Client: Which surface of the target, the monooxygenase component MmoB/DmpM from Bacillales, does this minibinder cover?

Target sequence: MTVDQGQYVGMDLDKNGGPVVDAIVEAIQADNPGVELVDFNVYVKVKSPMKLLLRREKVEEALGRDWSMDELHVFMSSYFGFIEEWDEDHLVIRWNRDN

Starting binder: SIKKILEKHGITLEVKYDKKKGTVLFFYDIQGVELSILVNTLNPDSSSSHELKISKDIILEFDMRFEGDLLIAIMTYIIKGKEYPLETIIPLNN

A model of the two together, with the target as the first chain:
């Protein structure tokens, strides 16, 4: 009966971001097949086991326009995990930086 | 004290406020495992919570909200089933 209740990383996204947040969630779902969404009234929590990858290209595909990784800062109310990479092309959050 | 209990279990916390970026970083080292919780302060209507299962014996519950220019973070450490809530108040000006 044990489901892998291992370590999760993720972020909380402010629903006031509307279509932009919807696109970010879609992009995360595309690249993180184990992701779990918890929908609250004012924010959505995105949880991924051990690692979360967000790619700018996938957000732009979902949004239908150019989008900057810097815009994530406006809509992400918090994250949890270890930031391995955050540049113009992608964000990688990991649970443990030791492999 | 709660601080002694945290030290006994190898839990350290560093809190860094970056006013330019509008972020507060809660940087944990828990028995050699490094973790961060970053809170965005640019949207004071936001709230969030996280539950982190560090080990079989240690769970961290993190809840935050804003009250005016203050970030109120409540960190509840659940260690071997016992709850140790600790409130941290971070002034977001000056």
């Amino acid at each position: 009966m044990t489901v892998d209740q291992g370590q999760y990383v993720g972020m909380d996204l402010d629903k006031n971001g509307g279509p932009v947040v919807d696109a970010i969630v879609e992009a995360i779902q595309a690249d993180n097949p184990g992701v779990e969404l918890v929908d609250f009234n004012v924010y959505v929590k995105v949880k991924s086991p051990m690692k979360l990858l967000l790619r700018r290209e996938k957000v732009e595909e979902a949004l239908g326009r150019d989008w900057s990784m810097d815009e994530l800062h406006v809509f992400m109310s918090s994250y949890f995990g270890f930031i391995e990479e955050w540049d113009e092309d992608h964000l990688v959050i990991r649970w443990n930086r030791d492999n | 004290s709660i601080k002694k209990i945290l030290e006994k279990h190898g839990i350290t916390l560093e809190v860094k406020y970056d006013k330019k970026k509008g972020t507060v970083l809660f940087f944990y080292d828990i028995q050699g495992v490094e973790l961060s919780i970053l809170v965005n302060t640019l949207n004071p209507d936001s709230s969030s919570s996280h539950e982190l299962k560090i080990s079989k014996d240690i769970i961290l519950e993190f809840d935050m909200r804003f009250e005016g220019d203050l970030l109120i973070a409540i960190m509840t450490y659940i260690i071997k089933g016992k709850e140790y809530p600790l409130e941290t108040i971070i002034p977001l000006n000056n």

Consultant: Binder strand 3 pairs with the target's strand from Ser77 to Gly81, while strand 4 lies across target Lys45, Phe80 and Trp95. All structures and binding effects here are computed, and only experiments could confirm them. Each variant is built on, and compared with, the best design so far, called the parent.

Client: What does mutating binder leucine 38 to arginine do?

Consultant: It is predicted to bind worse. Leu38, in strand 3, pairs with the backbone of target Tyr79 and rests against that residue. With arginine, no reliable complex emerges, perhaps because charge suits this aromatic neighbor poorly.

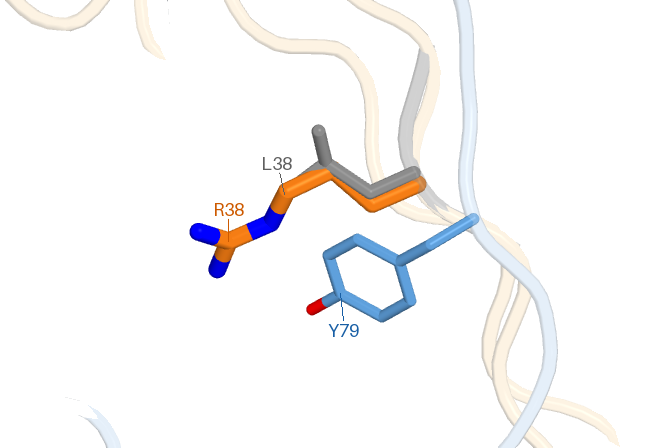
Leucine 38 to arginine beside target Tyr79, with the old side chain gray, the new orange and target residues blue. Each close-up shows one of several predicted models, with close polar atoms joined by dashes; the discussion ignores those that don't recur across predictions.

Client: And leucine 35 to lysine with leucine 38 to isoleucine?

Consultant: The pair underperforms in silico, leaving the binder's placement uncertain. Lysine brings charge where Leu35 meets target Gly81 and Trp95, but either mutation could be responsible.

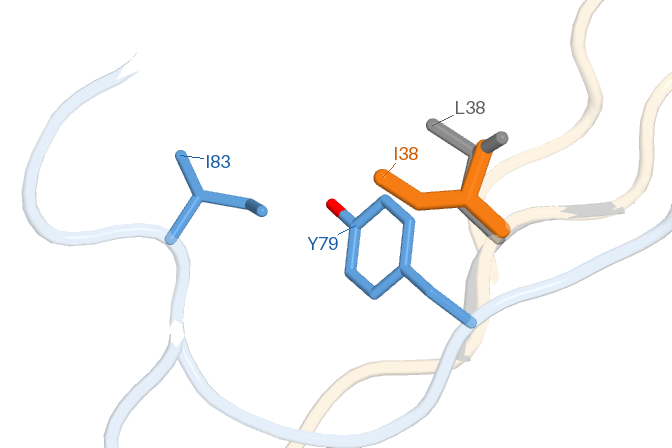
Leucine 38 to isoleucine, overlaid on the parent's pose, near target Tyr79 and Ile83.

Client: What about lysine 53 to glutamate?

Consultant: It is predicted to be neutral and is not kept. This strand 4 residue retains its backbone hydrogen bond to target Gln7 and adds one to Gly6. Reliance on backbone may explain why reversing the charge matters little.

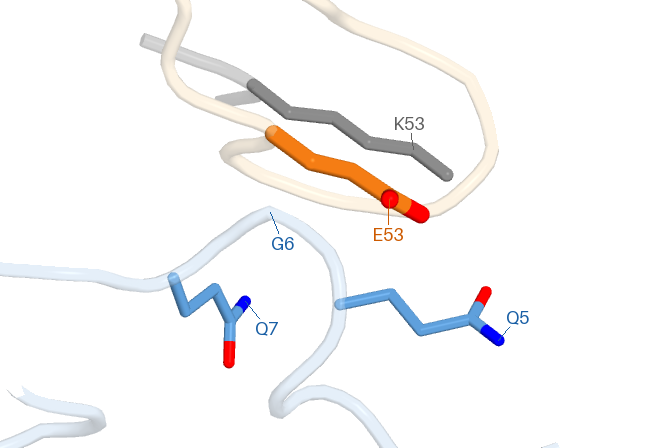
Lysine 53 to glutamate near target Gln5, Gly6 and Gln7.

Client: Serine 36 to phenylalanine, together with asparagine 40 to aspartate?

Consultant: Predicted affinity falls, and no dependable binding mode remains. In the parent, Ser36 pairs with target Gly81, and Asn40 hydrogen-bonds to the backbone of target His73 and Met76. Aspartate lacks asparagine's donor group and phenylalanine might crowd the strand, but their effects cannot be separated.

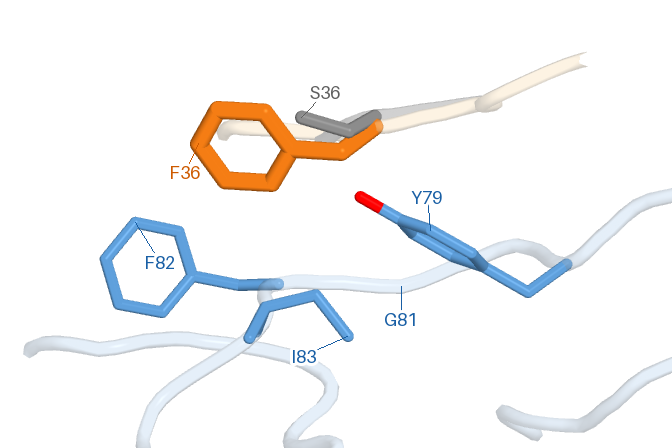
Serine 36 to phenylalanine, overlaid on the parent's pose, near target Tyr79, Gly81 and Phe82.

Client: How does leucine 70 to lysine fare?

Consultant: Predicted binding is about the same, so the parent stays. Neither side chain, out on strand 6, consistently reaches the target. Binder Ser48 loses its contact with target Asp12 at no apparent cost.

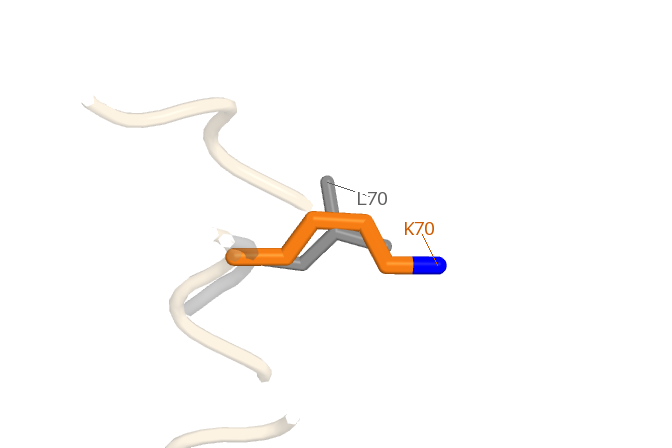
Leucine 70 to lysine, with no target residue nearby.

Client: And leucine 38 to isoleucine alone?

Consultant: It is predicted to be deleterious. The parent's fit against target Tyr79 gives way to an uncertain arrangement, even without the lysine at 35. Both side chains are hydrophobic, so branching next to the backbone may be the problem.

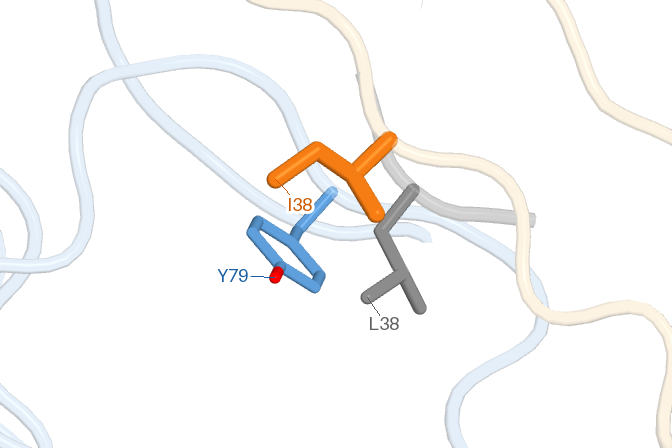
Leucine 38 to isoleucine beside target Tyr79.

Client: What about leucine 38 to methionine?

Consultant: It is predicted to bind far better and becomes the parent. Met38 preserves the contacts with target Tyr79, also nestles against Met76 and Ser78, and adds a backbone hydrogen bond to Ser78. A flexible, unbranched, uncharged chain seems to fit where leucine, isoleucine and arginine do less well. Binder Glu34 also gains a backbone hydrogen bond to target Asn96.

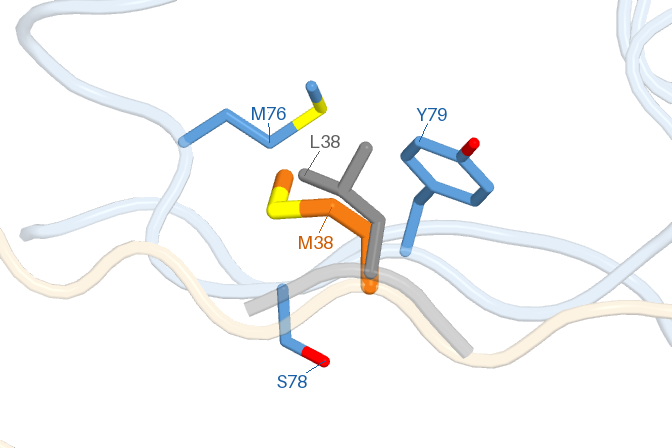
Leucine 38 to methionine among target Met76, Ser78 and Tyr79.

Client: Serine 36 to isoleucine plus isoleucine 37 to leucine?

Consultant: Predicted affinity falls sharply. Ile36 gains packing against target Tyr79 and Leu37 against Phe80, but binder His50 and Ile54 lose theirs on target Phe80 and Trp95, respectively. Reshaping strand 3 may displace strand 4.

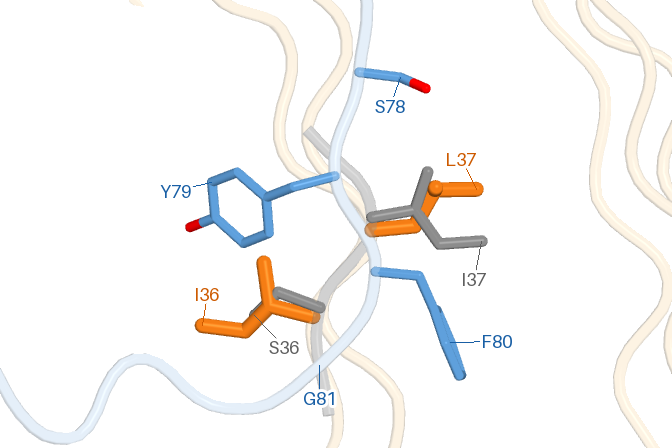
Serine 36 to isoleucine and isoleucine 37 to leucine along target Ser78 through Gly81.

Client: And isoleucine 37 to glycine with lysine 53 to methionine?

Consultant: This is computed to be strongly unfavorable. Met53 meets target Gly6 just as lysine does, but binder Val33 leaves target Trp95, and Met38 loses its bond to target Ser78. Glycine may loosen strand 3, though this variant cannot isolate that.

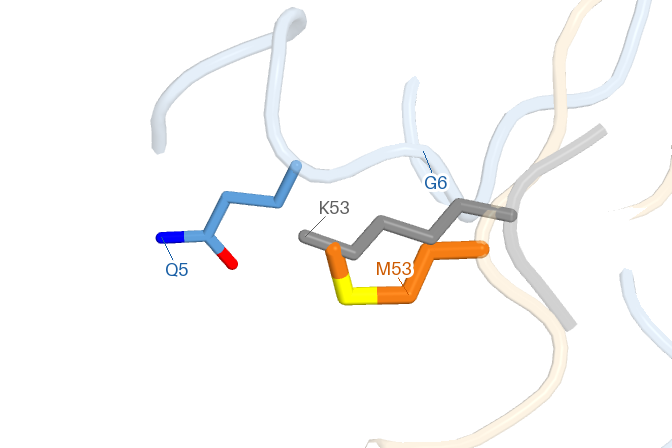
Lysine 53 to methionine near target Gln5 and Gly6.

Client: What does isoleucine 37 to valine do?

Consultant: It is predicted to be neutral, and isoleucine stays. Both only graze target Ser78 through Phe80, and both favor strands, which may make them interchangeable here.

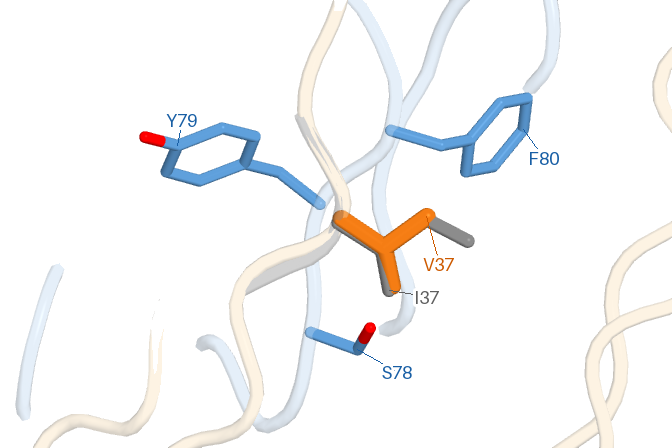
Isoleucine 37 to valine near target Ser78, Tyr79 and Phe80.

Client: Glycine 22 to serine with histidine 50 to valine?

Consultant: The variant is predicted to bind worse. Val50 still touches target Phe80 but cannot make histidine's hydrogen bonds to target Lys45 and Ser78. That is a plausible cause, although the strand 2 mutation, which ends a faint contact with target His73, may contribute.

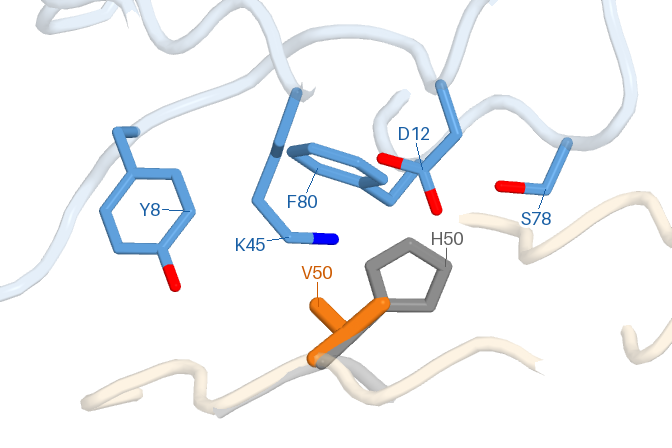
Histidine 50 to valine near target Lys45, Ser78 and Phe80.

Client: How about threonine 88 to isoleucine?

Consultant: Predicted affinity is essentially unchanged, so it is not carried forward. This strand 7 position has no lasting target contact with either side chain.

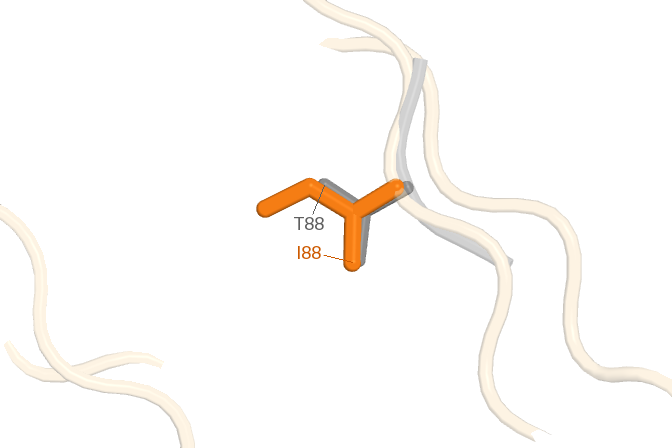
Threonine 88 to isoleucine, with no target residue nearby.

Client: And leucine 52 to histidine?

Consultant: It underperforms in silico. His52 keeps leucine's contact with target Phe80 and also touches Trp95, but binder Leu35 loses its hold on that tryptophan. A polar ring may disturb this hydrophobic cluster.

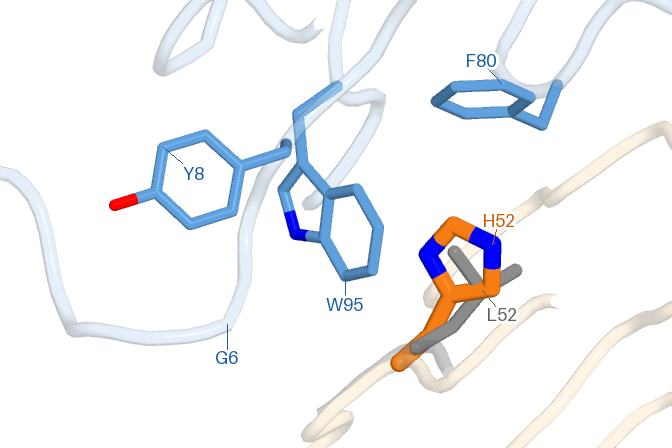
Leucine 52 to histidine near target Phe80 and Trp95.

Client: What happens with valine 33 to alanine?

Consultant: It is predicted to bind far worse. Val33, in strand 3, leans on target Trp95, whereas alanine only brushes target Asn96 and is probably too short to cover the ring. Neighboring Glu34 picks up target Phe82 but loses its backbone bond to Asn96.

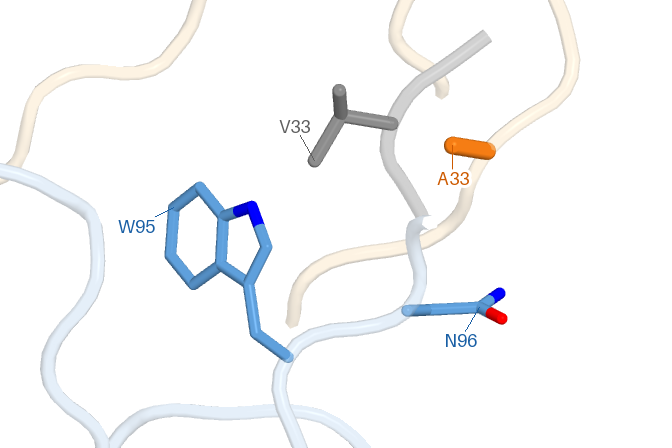
Valine 33 to alanine near target Trp95 and Asn96.

Client: Leucine 35 to tyrosine with asparagine 43 to glutamine?

Consultant: The combination is computed to be unfavorable. Tyr35 keeps leucine's contacts, adds target Phe80 and bonds to the backbone of target Tyr8, while Gln43 bonds to that of target Val74. Binder Lys21 and Glu34, however, lose backbone bonds to target His73 and Asn96. These mixed changes do not clearly explain the result.

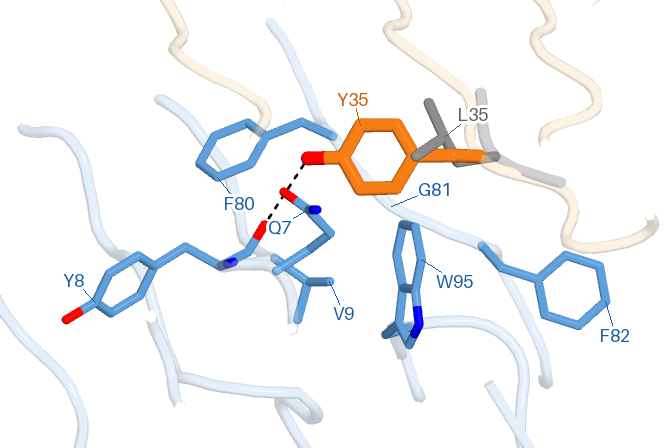
Leucine 35 to tyrosine near target Tyr8, Phe80, Gly81 and Trp95.

Client: And asparagine 43 to leucine with methionine 64 to tyrosine?

Consultant: Predicted affinity rises, and both are kept. Loop residue Asn43 only skims target Asp14 and Val74 in the parent, whereas leucine settles against target Phe75 and Ser77. On strand 5, Tyr64 reaches target Ser78, where methionine makes no stable contact. Broader packing probably helps, but neither mutation can take sole credit.

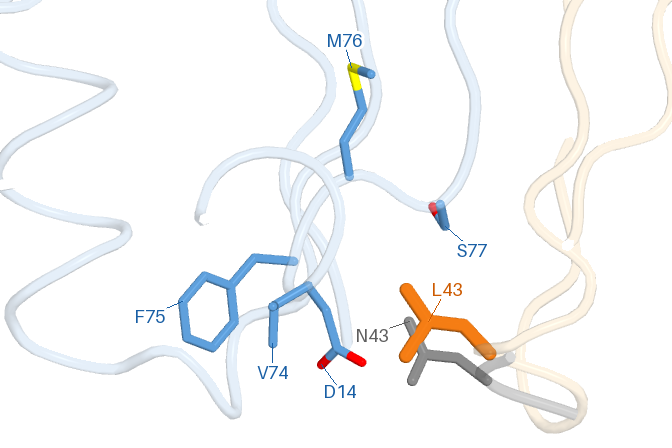
Asparagine 43 to leucine near target Val74, Phe75 and Ser77.

Client: Which design ranks highest overall?

Consultant: The one carrying Met38, Leu43 and Tyr64. It is predicted to bind far better than the start, with a confidently modelled interface.

Its sequence: SIKKILEKHGITLEVKYDKKKGTVLFFYDIQGVELSIMVNTLLPDSSSSHELKISKDIILEFDYRFEGDLLIAIMTYIIKGKEYPLETIIPLNN

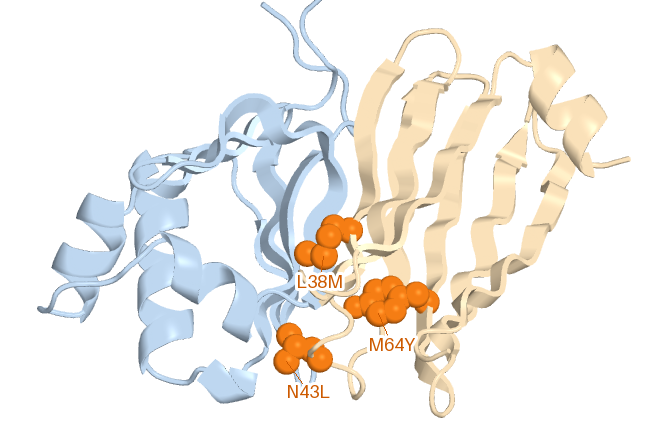
The final complex, with the target pale blue, the binder pale orange and side chains differing from the start as orange spheres.

Client: So what does this target want from a binder?

Consultant: The predictions favor a strand paired along target Ser77 to Gly81, with methionine at binder position 38, the clearest single gain. They favor aliphatic side chains at 33, 35 and 52 around target Phe80 and Trp95. Hydrogen-bonding Asn40 and His50, small Ser36, and the packing of Leu43 and Tyr64 also look useful, though their evidence, like that for Leu35, comes from paired mutations.

They disfavor arginine or isoleucine at 38, shrinking Val33 and putting histidine at 52. Bulk at 36 and glycine at 37 are suspect, while the single mutations at 53, 70 and 88 make little difference. New contacts seem most useful when the existing packing and backbone bonds survive.